# Reading mutations at an antibody interface with a PqqD family protein

A phenylalanine on a helix, set among other hydrophobic side chains and near a β-strand, marks this site on the target, an HPr-rel-A system PqqD family protein from Ignavibacteria. The binder is an antibody Fv. All structures and outcomes here are computed, and none has been checked by experiment.

Target sequence: MTNYKLSSNLAISDNGFLFLSTTGETFTVNDIAKVVLMDLKNDINYKSIFDKLLKEYEVEEKILERDLEDFFNQLNVYNLLEEK

Starting Fv: VH: QVQLVQSGAEVKKPGSSVKVSCKASGGTLSYHPVSWVRQAPGQGLEWMGWILAVAGRTNYAQKFQGRVIITADESSNTAYMELNSLKSEDTAVYYCAKDKSDDSIIGISLLSMLFDIWGQGTMVTVSS VL: DIVLTQTPLSLPVSLGDQASISCRSSQSYEFYQRNLGFHWYLQKPGQSPKLLIYKASNRASGVPDRFSGSGSGTDFTLKISRVEAEDLGVYFCSQPHGDPSLTFGAGTKLELK

This is the structural model for those sequences.
């Protein structure tokens, strides 16, 4: 899970738009997803991201664990991750 | 469940304008484009444009560029479509439609123009 | 801009028939290699369109398994294994392009002989 980075072909806009230049696909993200993506872009590890979200958003730990794992799985399915 | 409720039918004269509203309930318009699609009597579906309310970004079909204005009011959870310089060939049912909502805390959606929720339609009749 | 050509425009059937509807795009949307933007809708008389098949081959919730979608690139097909009365109406295909914009096919009217 920590052996991946965001694709260098992924553009992230301030307004929650993503554009993948290799496929032309466009994605929308919510505010929390945007924070996670910016942390990934800055090479912040999974545990640090998890701990930050748990503290900042008053979310139940079990729900956050499921949703963050699902988010990374979605990034992989959409080919938005590359091996380091 | 998200529902889209549109404003009522209108009768307009050529050269005038119409503004149709589309109010969402059971969810927000924020992170998914709302599209407008029209259908002239006995005809097919014609995409007019979309708005992404949180970004204030629009995209219009070339045919309607310069005549259509799509807006949104996030505080009232309502999208609007205004069509100017009406002609008789603009007589149609006008629909709003949006993508399926994602209720995940950490949400990502592919912008695939998948319309699983449609408004009931608004008949606009343009006649002298 | 792209053009979606549906064939046939009118499809007269008897109940219990197999039906096949074709949708051909004038060009592949090169950046949607997974067919994630290709969808089918059914519009019954007096109703709004309803999603039937999404991402070329996935049935929407509540859609019977007699409906199947297939295809990729420029050529897509919707099949109904045994037509029932509730299946009558107009079928539309759709494909995104650009930033994105959307195009619908002209529609195929499924009607009784």

Numbering is sequential along each chain. Binder residues carry VH or VL, and all others belong to the target. Each mutant is built on and compared with the parent, the best design so far, which stays in place unless a replacement is named.

## VH L111S + VL L36V

VH L111, in CDR-H3, rests against T26 and shares a backbone hydrogen bond with it, while VL L36, in CDR-L1, only grazes E25. What comes of shrinking both?

The pair is expected to reduce affinity, and no reliable pose emerges. Serine may cover T26 poorly, but the two effects cannot be separated.

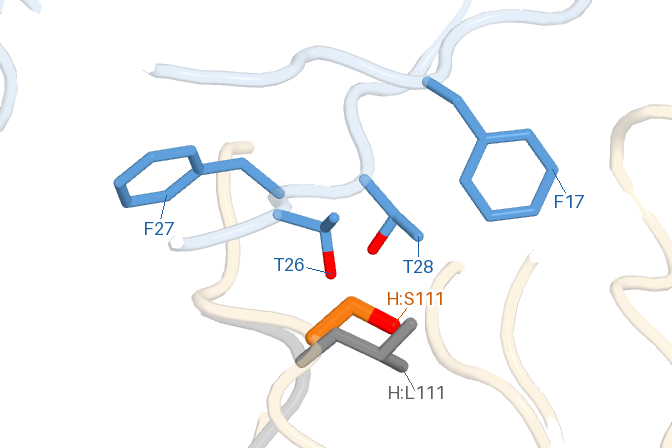
VH L111S near target T26 and T28, with the old side chain gray, the new one orange and target residues blue. Only one of the repeated predictions is pictured each time, with dashes for its possible hydrogen bonds; the discussion ignores those that don't recur across predictions.

## VL F31H

VL F31, in CDR-L1, lies against the target loop residue T23. What does a more polar ring do here?

Affinity is expected to fall. The binding mode is uncertain, but the contact plausibly suits a nonpolar ring.

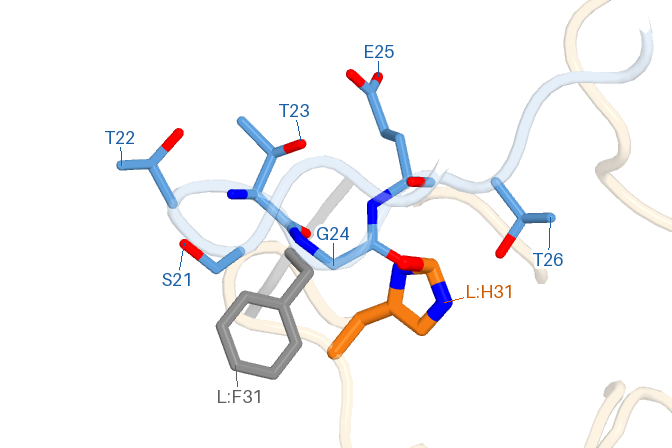
VL F31H near target T22, T23 and G24.

## VH I108L + VH L111E

VH I108, in CDR-H3, nestles among F27, V29, F71, Q74 and Y78, and VH L111 covers T26. How do an isomer and an acid fare?

Together they are expected to reduce affinity. With no dependable pose, altered branching and a partly buried charge both remain possible causes.

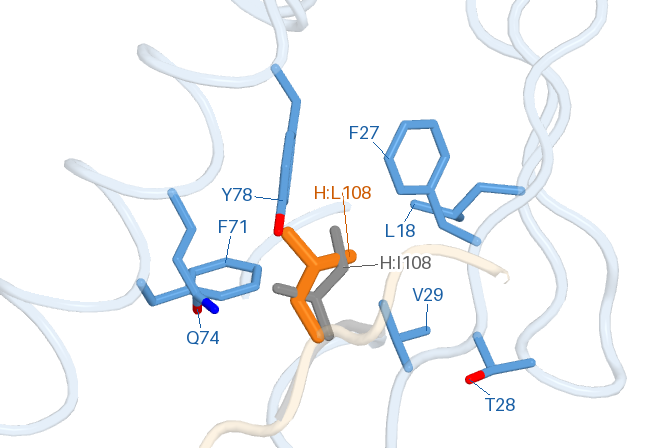
VH I108L with target F27, V29, F71 and Y78.

## VH R57E + VH I105L

VH R57, in CDR-H2, leans on F17. VH I105, in CDR-H3, touches V59 and D67, and its backbone hydrogen-bonds to N30 and D67. What follows from a charge reversal and a change of branching?

This mutant is expected to enhance affinity and becomes the parent. VH E57 keeps F17 and adds a hydrogen bond to N15. VH L105 contacts I32 and D67 and retains the N30 bond, though its bond to D67 goes, as does one from VH Y31 to D31. The new N15 bond or the hydrophobic I32 contact could explain the gain.

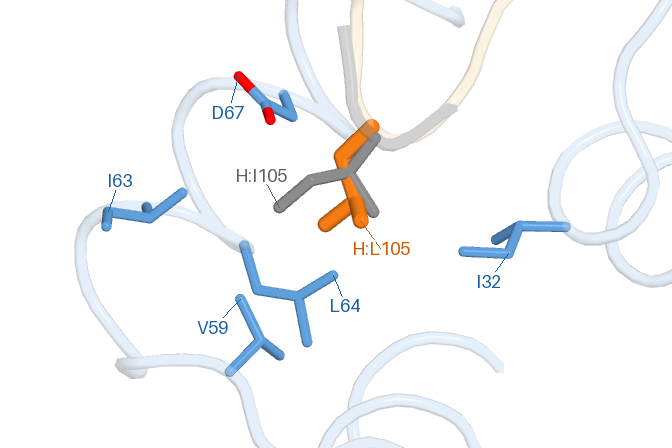
VH I105L near target I32, V59 and D67.

## VH Y31F + VH I108R

VH Y31, in CDR-H1, touches N30 and bonds through its backbone to T28, while VH I108 fills the aromatic-lined pocket. What happens when one loses a hydroxyl and the other gains a charge?

A large drop in affinity is expected, and the complex cannot be modelled with confidence. Burying arginine is the likelier cause, though it is not tested alone.

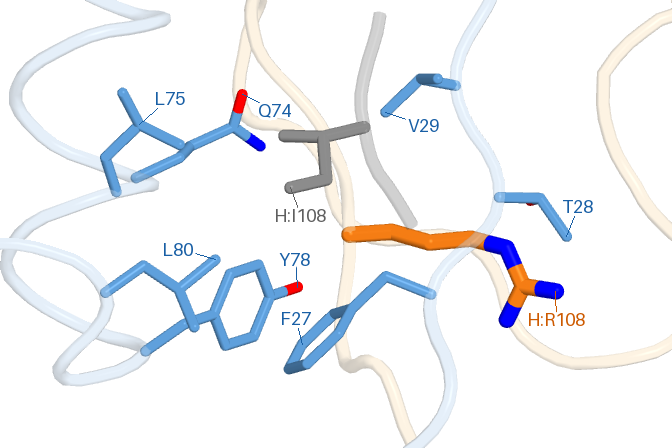
VH I108R, overlaid on the parent's pose, near target F27, V29 and Y78.

## VH I108W

VH I108 touches three aromatic residues, F27, F71 and Y78. How does an aromatic side chain do among them?

Tryptophan is expected to reduce affinity sharply. No trustworthy pose results, but the pocket probably selects for size and shape as well as hydrophobicity.

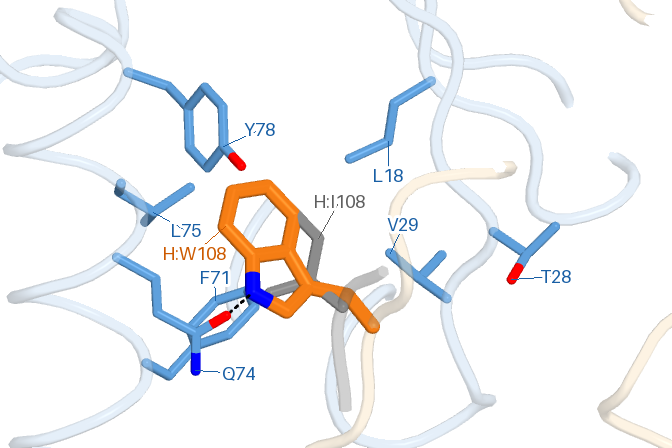
VH I108W among target V29, F71 and Y78.

## VH I106M

VH I106, in CDR-H3, sits between helices, against I32, A33, L68 and F71. What is the effect of flexible methionine?

Weaker affinity is expected, and the placement is uncertain. An unbranched chain may fill this hollow less snugly.

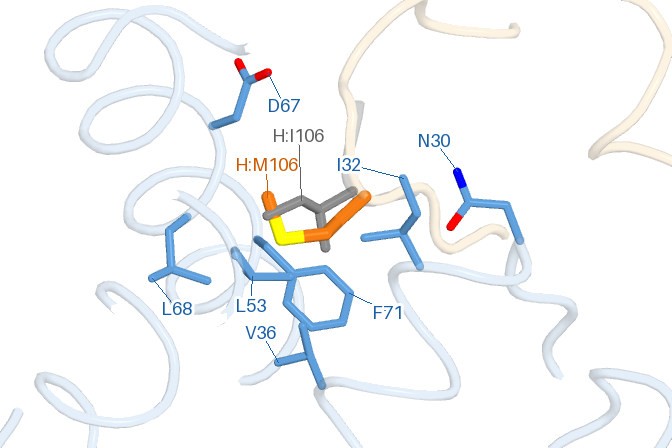
VH I106M near target I32, L68 and F71.

## VH I106L

Leucine matches the volume of VH I106, which contacts I32, A33, L68 and F71. How does the swap turn out?

It is expected to reduce affinity, again without a convincing pose. This suggests that isoleucine's branch at the β-carbon matters to the fit.

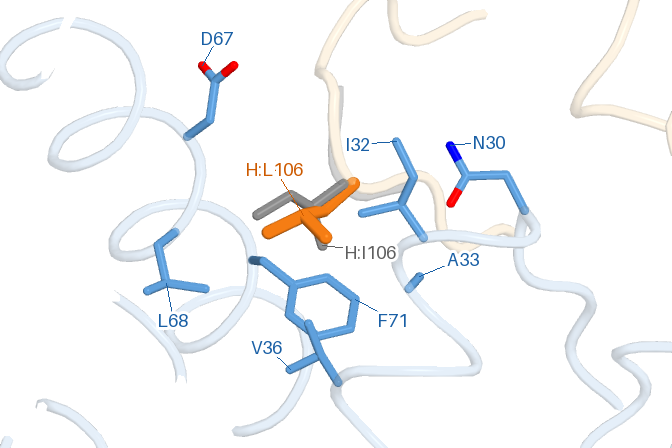
VH I106L near target I32, A33, L68 and F71.

## VH V54F + VH I108Q

VH V54, in CDR-H2, has no consistent target contact, whereas VH I108 is ringed by mostly hydrophobic residues. What do a ring and an amide bring?

The pair is expected to reduce affinity greatly. No firm pose is available, but glutamine may pay for shedding water in a greasy pocket, and phenylalanine may add crowding.

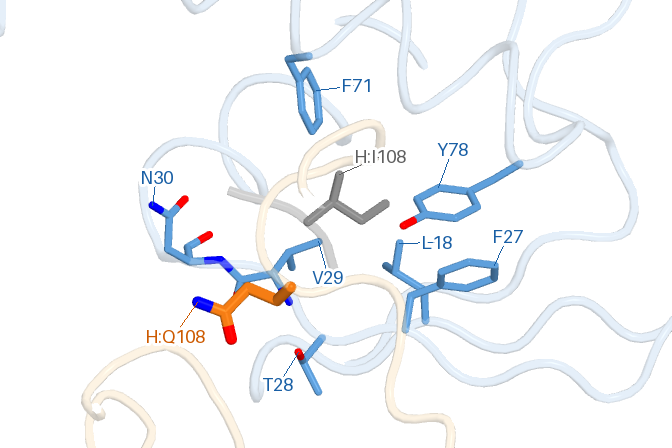
VH I108Q, overlaid on the parent's pose, near target F27, V29 and F71.

## VH S109Y + VH L111I

VH S109 and VH L111 pair backbone to backbone with T28 and T26, and the leucine also touches T26. How does this stretch of CDR-H3 respond to new side chains?

The mutant is expected to enhance affinity substantially and takes over as parent. Both backbone bonds persist, and VH I111 reaches F27 and T28 as well as T26. Tyrosine adds no direct contact. Both new residues favor β-strands and may steady the pairing, so neither earns sole credit.

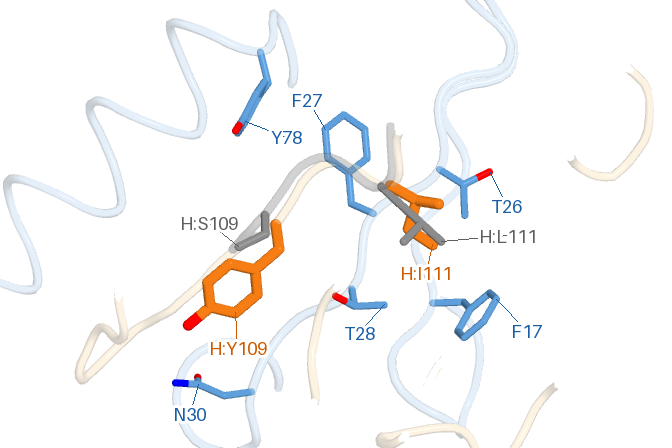
VH S109Y + VH L111I along target T26, F27 and T28.

## VH G107T + VH I108L

VH G107 bonds through its backbone to N30, and VH I108 now touches L18 along with its earlier partners. What results from changing these neighbors together?

Lower affinity is expected. VH T107 adds bonds to N30, but VH S104 loses its own, and contacts from VH Y31 to V29 and VH A55 to F17 disappear. VH L108 trades L18 for L80. Local gains may come at the cost of the wider fit.

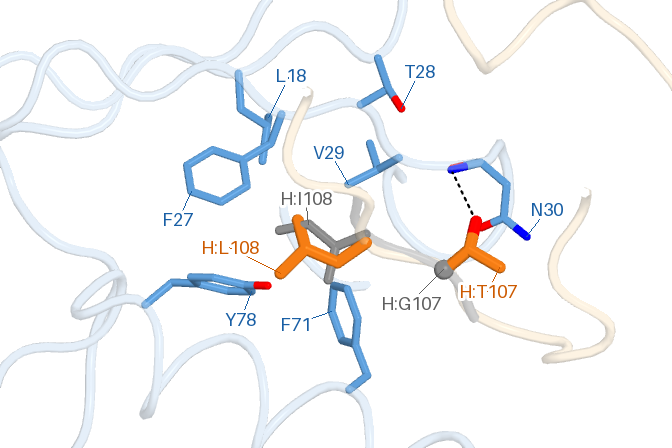
VH G107T + VH I108L near target L18, N30 and F71.

## VL P100L

VL P100, in CDR-L3, makes no lasting contact with the target. What does leucine do in its place?

It is expected to enhance affinity, and this mutant is the new parent. VL L100 reaches T26, probably extending the nonpolar cover that VH I111 provides.

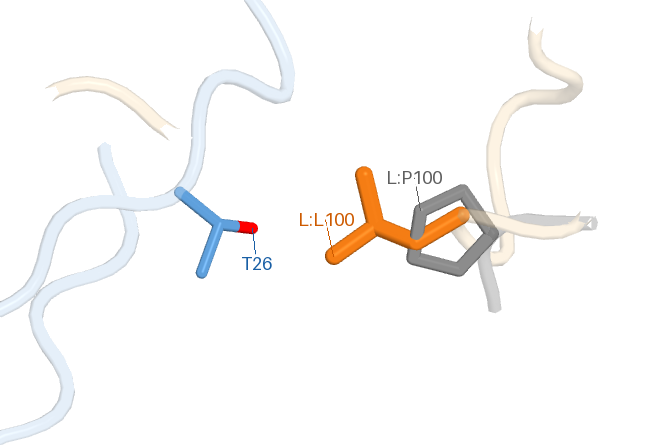
VL P100L beside target T26.

## VH I106S

VH I106 contacts I32, A33, D67, L68 and F71 in this parent. How does a small polar residue compare?

Serine is expected to reduce affinity severely. It touches only Q74, and VH Y31 and VH S104 lose their bonds to T28 and N30. Removing a hydrophobic anchor apparently lets the loop shift.

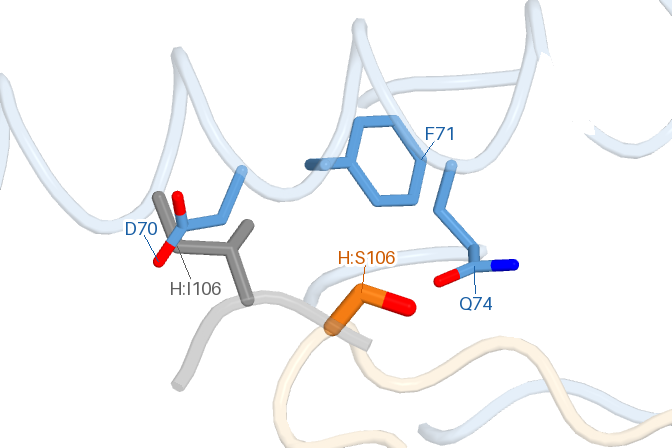
VH I106S near target F71 and Q74, with the parent overlaid on the mutant's pose.

## VL Y32W

VL Y32, in CDR-L1, lies against T23 and G24. What difference does a larger ring make?

Affinity is expected to stay about the same, so tyrosine remains. VL W32 keeps T23 but not G24, suggesting that this edge accepts either ring.

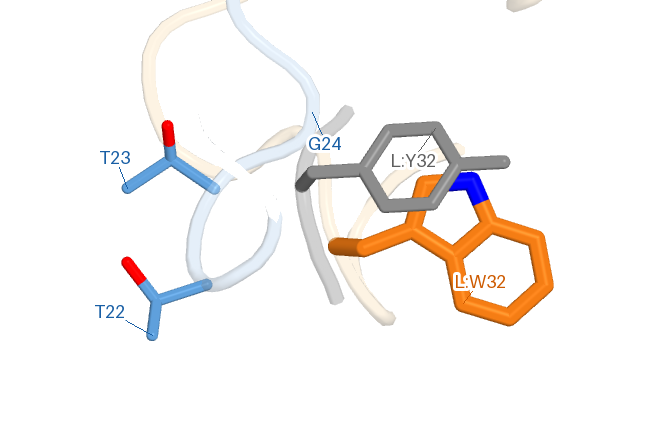
VL Y32W near target T23 and G24, with the parent overlaid on the mutant's pose.

## VH Y109R

VH Y109 meets the target through a backbone bond to T28. What happens with arginine?

A steep loss of affinity is expected. The bond survives, while VH V54 loses T28 and VH I106 loses D67. These small changes do not explain so large an effect, though tyrosine may support the loop's shape.

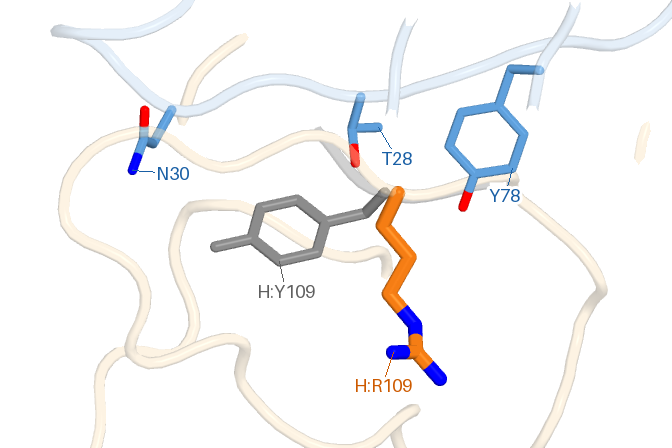
VH Y109R near target T28, N30 and Y78.

## VH G107T + VH D116E

VH G107 bonds to N30, and VH D116, also in CDR-H3, has no regular target partner. How does this pairing fare?

It is expected to leave affinity essentially unchanged and is not kept. New bonds from VH T107 to N30 and VH L105 to D67 may be offset by lost contacts at VH V54, VH A55 and VH S104. This hints that leucine drove the loss in VH G107T + VH I108L, although the parents differ.

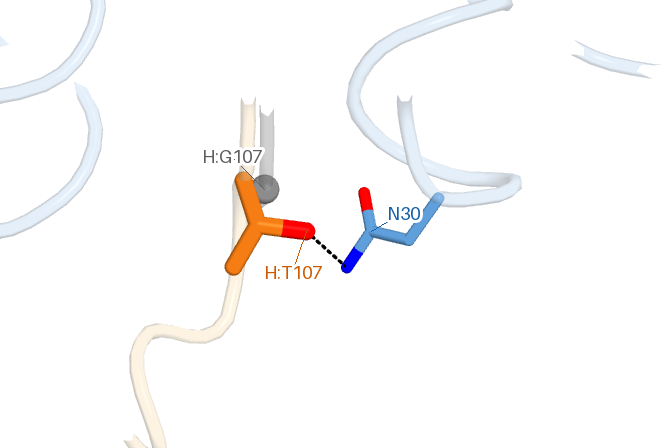
VH G107T beside target N30.

## VH L105H + VH I106W

VH L105 touches I32 and D67 and bonds to N30, while VH I106 occupies the hollow between helices. What do two rings do here?

They are expected to reduce affinity markedly. VH H105 bonds to D67 but gives up I32 and N30, and VH W106 gains V36 but loses A33. VH S104 and VH G107 each lose a bond to N30, suggesting that the bulk displaces the loop.

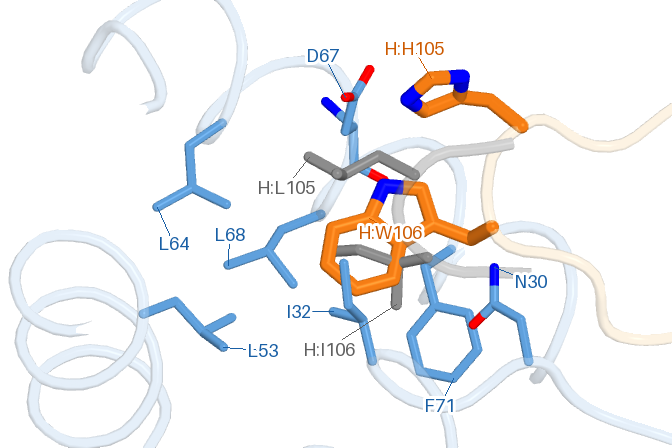
VH L105H + VH I106W near target N30, I32, D67 and F71.

## What this target wants

The best design carries VH R57E + VH I105L + VH S109Y + VH L111I + VL P100L. Its interface is predicted with confidence, and it is expected to enhance affinity greatly over the starting Fv.

Final Fv: VH: QVQLVQSGAEVKKPGSSVKVSCKASGGTLSYHPVSWVRQAPGQGLEWMGWILAVAGETNYAQKFQGRVIITADESSNTAYMELNSLKSEDTAVYYCAKDKSDDSLIGIYLISMLFDIWGQGTMVTVSS VL: DIVLTQTPLSLPVSLGDQASISCRSSQSYEFYQRNLGFHWYLQKPGQSPKLLIYKASNRASGVPDRFSGSGSGTDFTLKISRVEAEDLGVYFCSQPHGDLSLTFGAGTKLELK

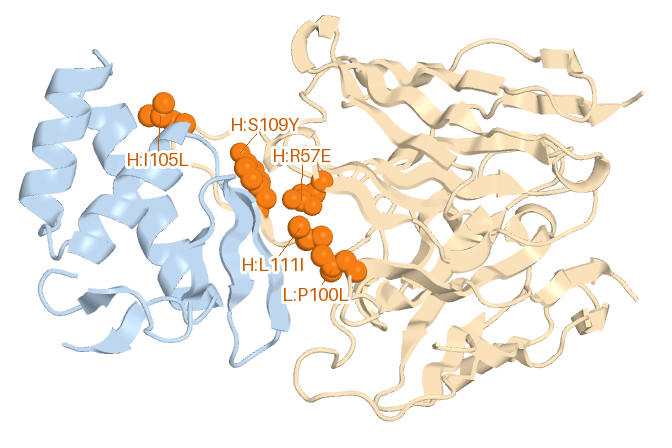
The final complex, with the target pale blue, the binder pale orange and side chains that differ from the start as orange spheres.

The predictions favor a CDR-H3 whose backbone pairs with target T26, T28 and N30 at VH 111, 109 and 107, while isoleucines at VH 106 and 108 fit on either side of target F71. They favor tyrosine at VH 109 together with isoleucine at VH 111, and leucine at VL 100 to cover target T26. Glutamate at VH 57, bonding to target N15, is favored in combination with leucine at VH 105. Near target T23, phenylalanine suits VL 31, and tyrosine or tryptophan suits VL 32.

They disfavor bulky or polar replacements for the two anchoring isoleucines, and every mutant with leucine at either position also falls behind. Arginine at VH 109, histidine at VL 31 and changes that loosen the bonds around target N30 without making up for them are best avoided.